Minibinder variants against a DUF4265 domain-containing protein

A loop phenylalanine, followed in sequence by two glycines, lies at the centre of this site on the target, a DUF4265 domain-containing protein from Bacteroidota. All structures and outcomes here are computed predictions, and none has been confirmed by experiment.

Target sequence, possibly a single domain of the protein: MEKQEVKIWVYDKREKSTTTFYVEQLSENKFRMTDNDLFNCRLTKGTEFETRINNDGHHEIIKIIKESDFITRRFFLSPQYKESDYRVLGDELMNRGGFWQVDFGGIATVNIPKNFEFDVDQVMKELDLNLTEIID

Starting binder, 77 residues: SMRDRVIEFLKEVAFQVIEEDEELSEEDKEFLRKLVEEDGEEIFKELGIEDLENGEISVEGLKELFSEYLHKKVAEN

Structure prediction before any mutation:
Amino acid sequence: MEKQEVKIWVYDKREKSTTTFYVEQLSENKFRMTDNDLFNCRLTKGTEFETRINNDGHHEIIKIIKESDFITRRFFLSPQYKESDYRVLGDELMNRGGFWQVDFGGIATVNIPKNFEFDVDQVMKELDLNLTEIID
Amino acid sequence: SMRDRVIEFLKEVAFQVIEEDEELSEEDKEFLRKLVEEDGEEIFKELGIEDLENGEISVEGLKELFSEYLHKKVAEN
Repeated sequence: MEKQEVKIWVYDKREKSTTTFYVEQLSENKFRMTDNDLFNCRLTKGTEFETRINNDGHHEIIKIIKESDFITRRFFLSPQYKESDYRVLGDELMNRGGFWQVDFGGIATVNIPKNFEFDVDQVMKELDLNLTEIID
Repeated sequence: SMRDRVIEFLKEVAFQVIEEDEELSEEDKEFLRKLVEEDGEEIFKELGIEDLENGEISVEGLKELFSEYLHKKVAEN
């Protein structure tokens, strides 16, 4: 009844590694990202993809079905910040329809709906958060 | 790549743990700096960091993990 995240094992040929993804299952071999992948795939929240099962029994992505409806930005958080220093930003984003994800306590991924009226840069400045954007 | 940027970040955290440690000698710290610089990616794999769920570990938790590992490496030598 309620939507549920499922865990799948996905092989990333570029990174030559298998990691777990938490996704919404759309059909037998089609999924939607519920968060952002950091290491092995540049899949972001809302991206829909199709897989096949490889010889090891793991999923391999064969194509992107639908691009994310979010604008995705990534930032390094200063190592001296604690969770409490940026929690307000994360909560603000989540309350306004965005998504905030922090990996390793220092890499933030922000998913912004395309019609978003919230100025992330201004809020970061108001909170005195000195973040370096990761542009790759 | 994003992977390279993540490895760079993890190394920076490990270096902070080394520099902030008050119990290690300078000789031990130099050993550890070299270890992280040369073998950092293998260290992160050995610790299972690539298998952690997104957002599950804080920077404080990461520092504790590194501190434990690095002290063990000093004790082994």

That phenylalanine is target F104, and the binder's V6, L10, I49 and I57 gather around it. The binder's first helix also covers target L38, F39, F76, I107 and I134, and forms a salt bridge to target E15. All substitutions are in the binder. Each variant is made from and compared with the reference, the best design so far, which is initially the starting sequence.

1. V6E/N54I ranks worse than the reference. In the first helix, binder V6 sits among target L38, F39, F104 and I107, while N54 in the third helix only grazes the site. The variant cannot be placed reliably. Burying a charge is a plausible cause, though the two substitutions are not separated.

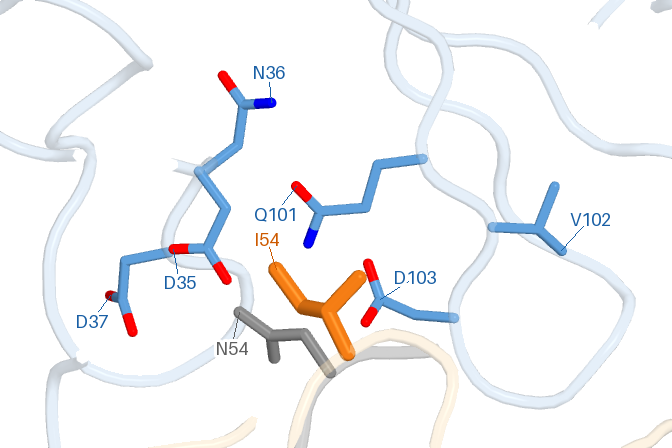
N54I near target D35, Q101 and D103, with the variant laid onto the reference pose, the old side chain gray, the new one orange and target residues blue. Only one of the repeated predictions is pictured each time, with dashes for its possible hydrogen bonds; the description keeps to bonds found in a majority of the models.

2. R3K leaves the ranking about the same. Binder R3, in the first helix, supplies the salt bridge to target E15 and leans on target F39. Lysine keeps a long, positive side chain, which may be enough, but its contacts are uncertain.

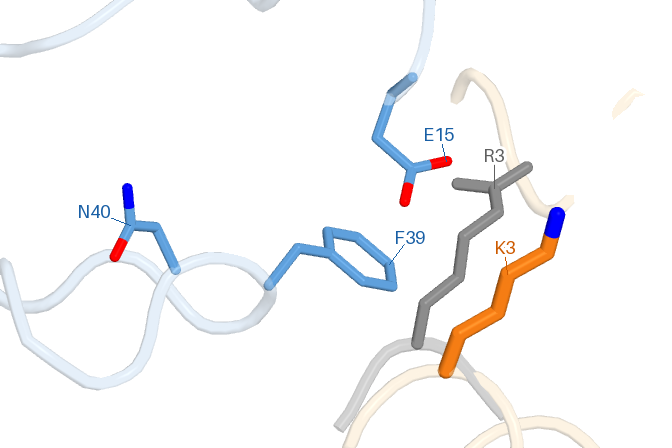
R3K with target E15, F39 and N40.

3. Q16E is about as likely to bind as the reference, by the model. Further along the first helix, binder Q16 just brushes target P79, and glutamate makes no consistent contact. The position seems too peripheral for the added charge to matter.

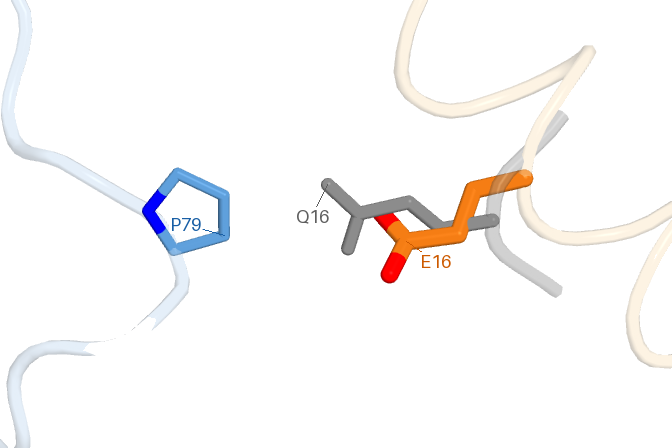
Q16E with target P79.

4. R3T/E60S is predicted to bind more weakly. Threonine lacks the reach of arginine toward target E15 and F39, while binder E60 in the fourth helix has only marginal contact with target K82 and E83 to lose. The variant has no dependable pose, and either change could contribute.

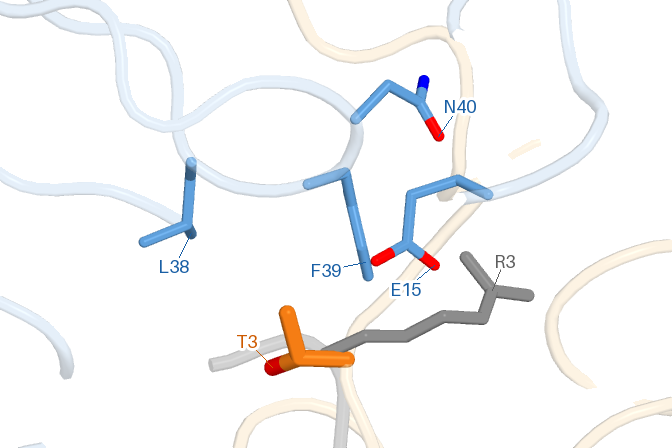
R3T near target E15 and F39, with the variant laid onto the reference pose.

5. V6M/G55R ranks level with the reference. Of valine's hydrophobic partners, methionine keeps only target F104. In the third helix, binder G55 offers just a backbone hydrogen bond to target V102, whereas arginine forms salt bridges with target D35 and D103, bonds to the backbone of N36 and F104, and rests against D103 and F104. Gains at position 55 may offset losses at position 6.

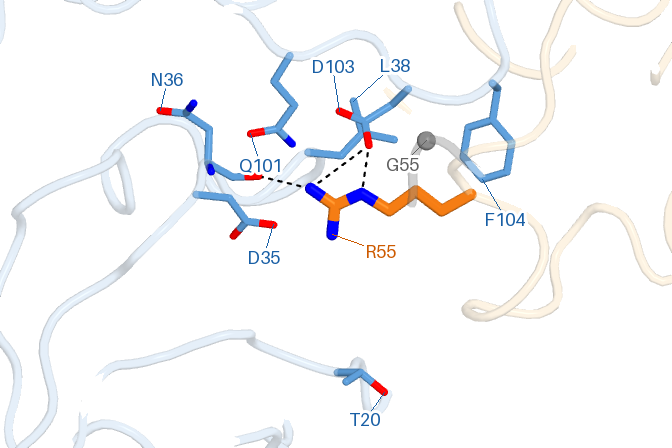
G55R among target D35, N36, D103 and F104, with the old binder laid onto the new pose.

6. With M2E/L62Y, binding is less likely, by the model. At the start of the first helix, binder M2 lies against target L38, R74 and I134, and L62 in the fourth helix skims target F104. No clear pose emerges. Glutamate may suit the largely nonpolar patch poorly, or tyrosine may crowd its neighbours.

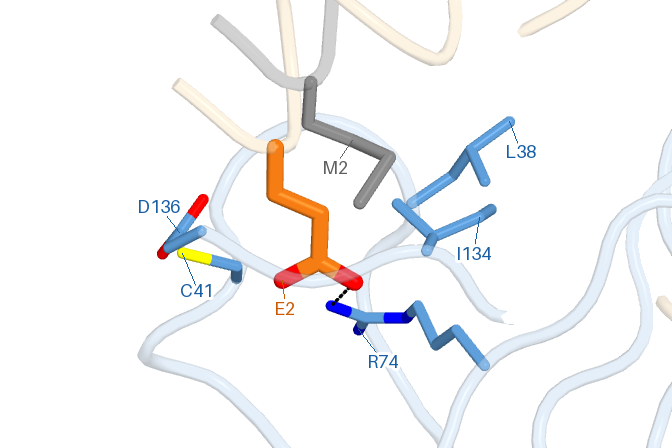
M2E with target L38, R74 and I134.

7. R3S ranks worse. The binder's placement becomes uncertain, and here a single substitution is responsible. Since lysine is tolerated, serine is probably too small to stand in for arginine beside target E15 and F39.

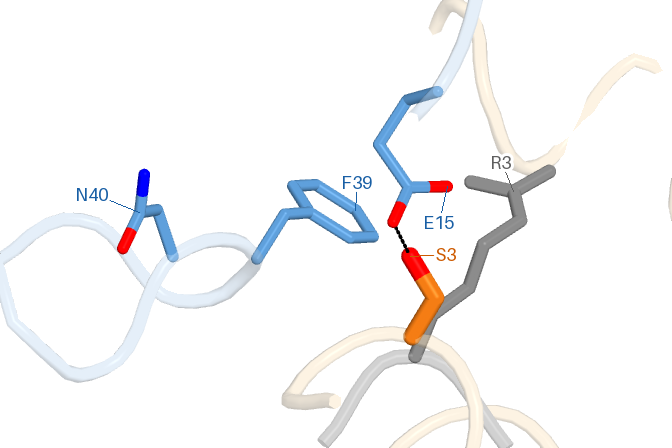
R3S with target E15, F39 and N40.

8. Weaker binding is predicted for V6F/F9N. Binder F9, in the first helix, covers target F76, G106 and I107, and the variant finds no settled position. Asparagine removes that aromatic surface, while a ring at position 6 may overfill the space valine occupies.

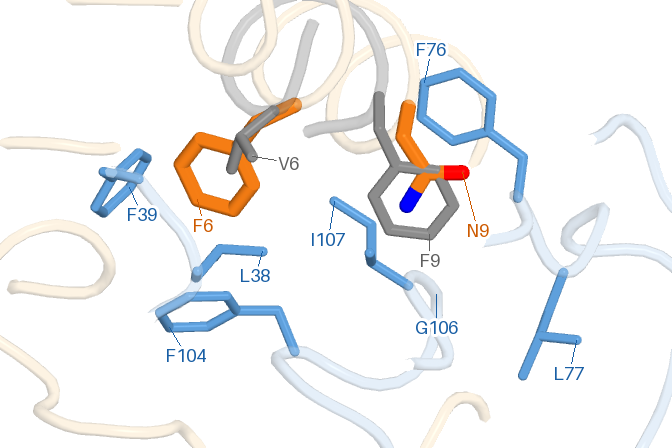
V6F/F9N with target L38, F39, F76, F104 and I107.

9. F9E/I57D is less likely to bind, by the model. Binder I57, in a loop, presses against target F104 and shares a backbone hydrogen bond with target G105. Both substitutions put acids where hydrophobic side chains meet a nonpolar surface, which could explain why no reliable pose remains.

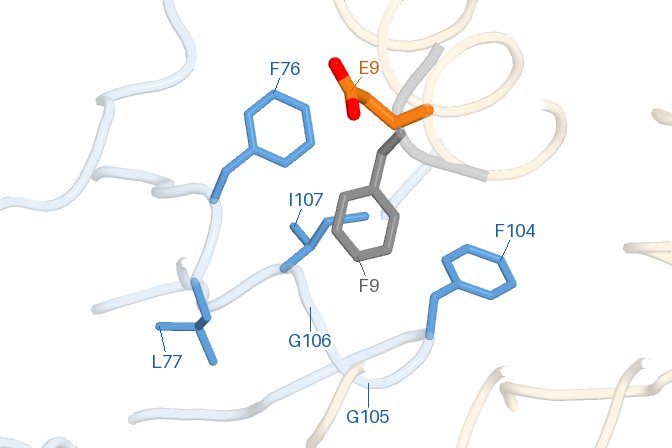
F9E with target F76, F104, G106 and I107.

10. R3K/R5F ranks about the same. Lysine holds no stable contact, so the salt bridge to target E15 appears dispensable. In the first helix, binder R5 meets target F76 and I134, but phenylalanine keeps only I134. Nearby changes may balance out: target I107 trades binder V6 for M2, and target G105 gains binder F9 while losing its hydrogen bond to I57.

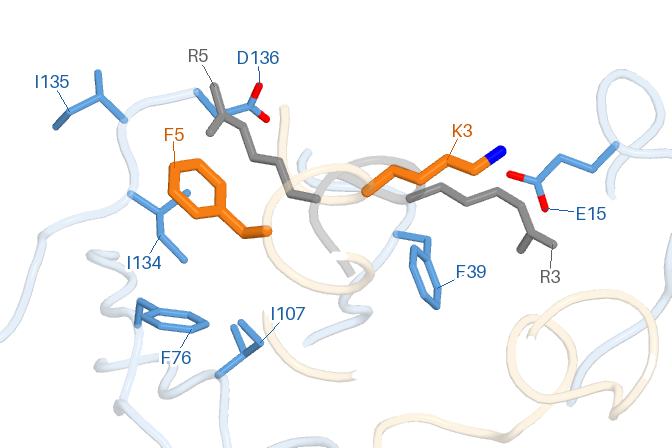
R3K/R5F with target E15, F39, F76 and I134.

11. L52M/E60D makes little difference to predicted binding. Binder L52, in the third helix, only grazes target F104, and binder E60 is similarly marginal at target K82 and E83. Both changes are conservative, although the pose is too uncertain for contacts to explain the result.

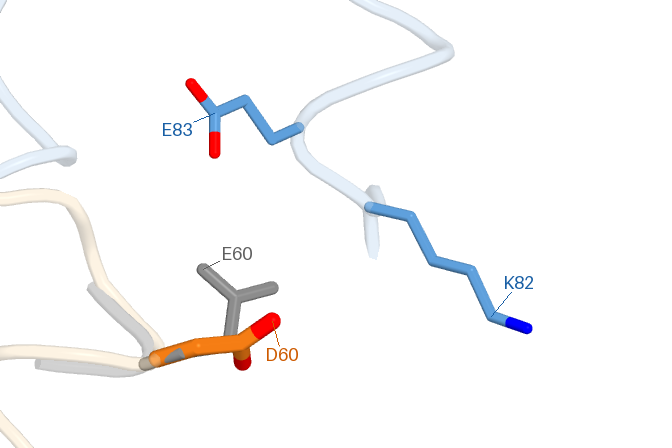
E60D with target K82 and E83.

12. E56K/V59L ranks better and becomes the reference. Binder position 56, in the third helix, goes from no stable contact to brushing target Y22. Position 59, in the fourth, goes from packing against target G105 to lightly touching F104 and G105. Elsewhere, binder K45 and D51 gain hydrogen bonds to the target's E15 backbone and T20, respectively. Against that, binder V6 loses target F104, binder I57 loses its bond to target G105, and binder E41 approaches the like-charged target E15. These mixed changes do not clearly explain the gain.

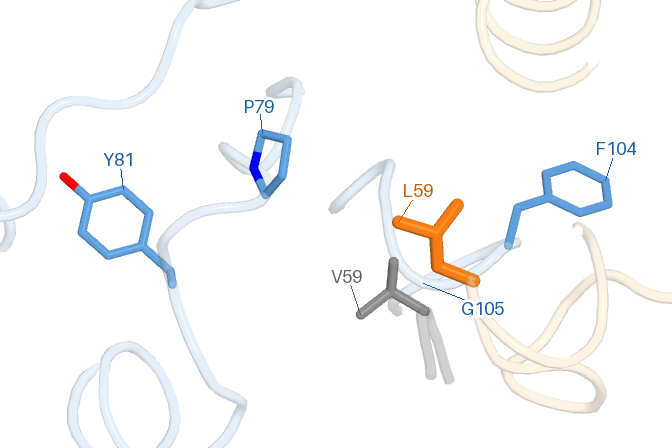
V59L with target P79, Y81, F104 and G105.

13. F9I/K45Y is predicted to bind far more weakly. The ring of binder F9 spans target F76, F104, G106 and I107, and K45 in the second helix bonds to the backbone of target E15. The variant cannot be placed with confidence. Isoleucine may fail to replace a flat ring, but losing the lysine could matter too.

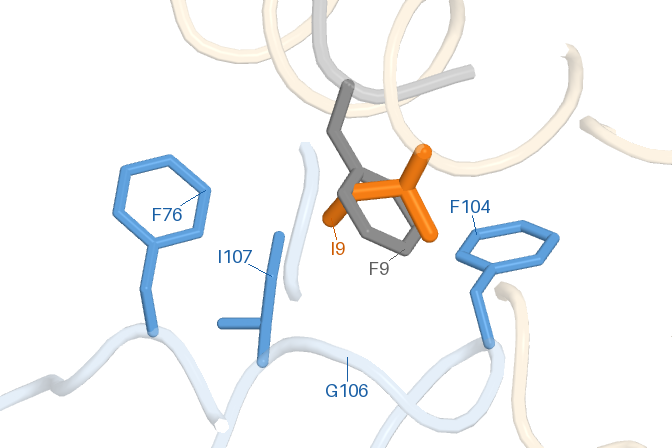
F9I with target F76, F104, G106 and I107.

14. E41P/I57F ranks worse. Proline removes the binder acid near target E15, and position 57 exchanges packing against target F104 for backbone hydrogen bonds to F104 and G105. The lost packing, or strain from proline in the second helix, may outweigh these apparent benefits.

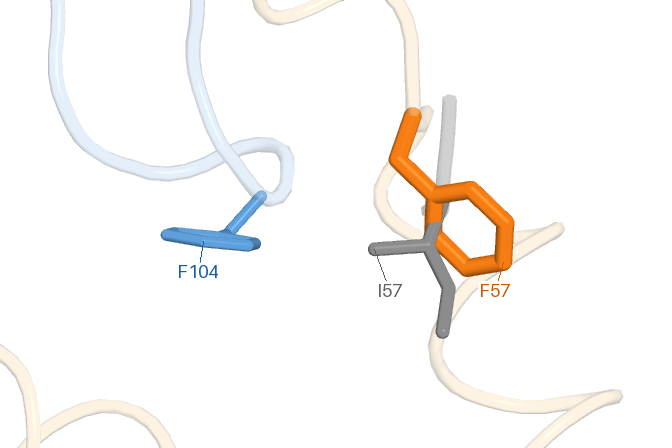
I57F with target F104.

15. Predicted binding is about unchanged with M2V/R3H. Valine retains methionine's contacts with target C41, I134 and D136 but loses L38 and R74. Histidine gives up the salt bridge and only skims target E15 and F39, and binder L62 loses its packing against target F104. The contacts do not explain why these losses cost so little.

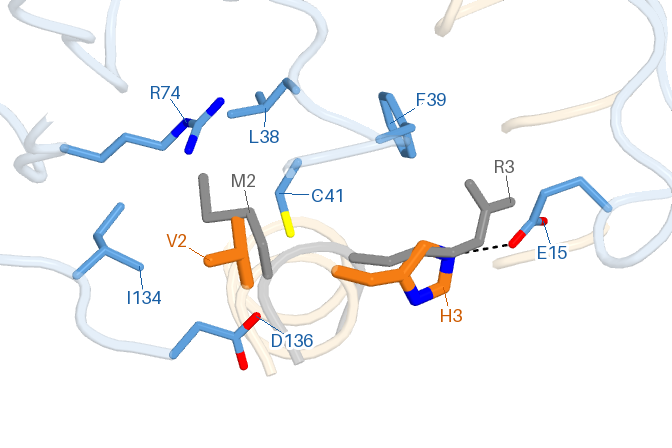
M2V/R3H with target E15, F39, C41, I134 and D136.

16. G55Q is predicted to bind more tightly and is carried forward. In place of glycine's backbone bond to target V102, glutamine hydrogen-bonds to target D37 and the backbone of L38 and F104, while lying against F39, D103 and F104. Binder I57 also regains its bond to target G105, although binder M2 and D51 each give up some contact. A long polar side chain probably helps by bridging the two target loops.

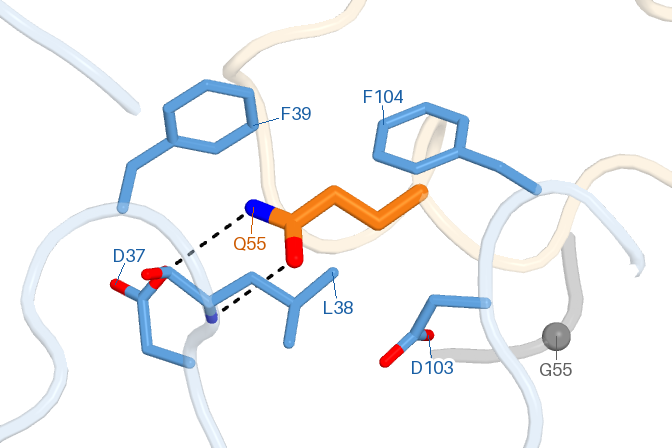
G55Q among target D37, L38, F39, D103 and F104, with the old binder laid onto the new pose.

17. I7N/F9Y is far more likely to bind, by the model, and becomes the reference. Binder position 7, in the first helix, only brushes target F39 before and after. Tyrosine keeps the ring's contacts with target F76, G106 and I107, adds F104, and hydrogen-bonds to the backbone of F104 and G106. Binder R3 gains a bond to the backbone of target F39, and binder L52 meets target F21, while binder D51 and L59 lose packing. A hydroxyl that satisfies exposed loop backbone is a likely explanation, but no variant separates it from I7N.

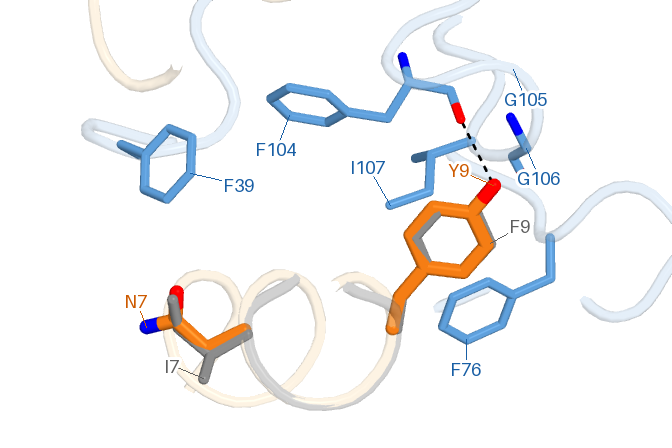
I7N/F9Y with target F39, F76, F104, G106 and I107.

18. D51L/E53T ranks far worse. Binder D51, in a loop, hydrogen-bonds to the backbone of target T20, whereas leucine merely grazes target T19. In the third helix, binder E53 rests on target Y22, and threonine makes no lasting contact. Binder M2 and R3 lose contacts too, suggesting that releasing this target strand loosens the wider interface.

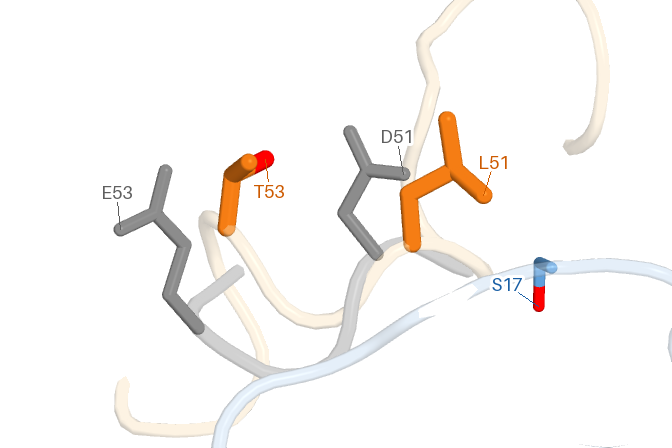
D51L/E53T near target S17, with the old binder laid onto the new pose.

The best design is variant 17, which carries I7N/F9Y/G55Q/E56K/V59L. It ranks far better than the start, and its interface is predicted with confidence.

Final sequence: SMRDRVNEYLKEVAFQVIEEDEELSEEDKEFLRKLVEEDGEEIFKELGIEDLENQKISLEGLKELFSEYLHKKVAEN

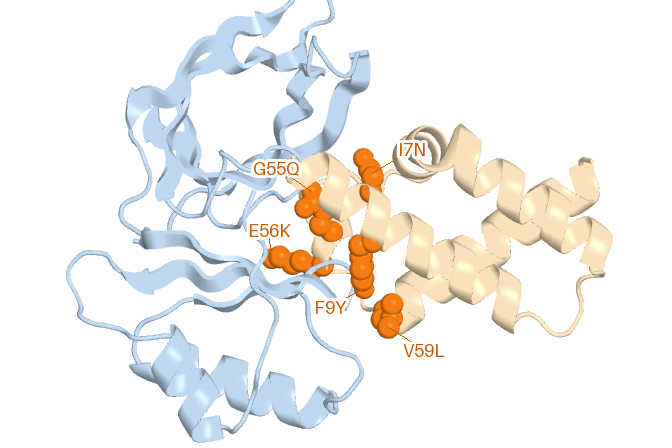
The whole final complex, with the target pale blue, the binder pale orange and side chains that differ from the start as orange spheres.

The predictions favor a hydrophobic enclosure for target F104, supplied by binder V6, L10, I49, I57 and L62, with hydrogen bonds to the surrounding loop backbone. At binder position 9 they favor an aromatic ring over target F76 and I107, and the best design uses tyrosine, which can both pack and bond. Position 55 benefits from a long polar side chain reaching toward target D37 and L38, with glutamine giving the only gain traced to a single substitution.

Around this centre, the favored design holds the target's T20 to Y22 strand with binder D51, L52 and E53. Binder K45 and K56 pair with target E15 and D35, respectively, though K56 is tested only together with L59. The start of the first helix is more permissive, accepting methionine or valine at position 2, arginine, lysine or histidine at 3, and arginine or phenylalanine at 5.

The predictions disfavor serine at binder position 3. On the less certain evidence of paired substitutions, they also disfavor threonine there, acids at positions 2, 6, 9 and 57, phenylalanine at 6 or 57, loss of the ring at 9, proline in the second helix, and replacing D51 and E53 together.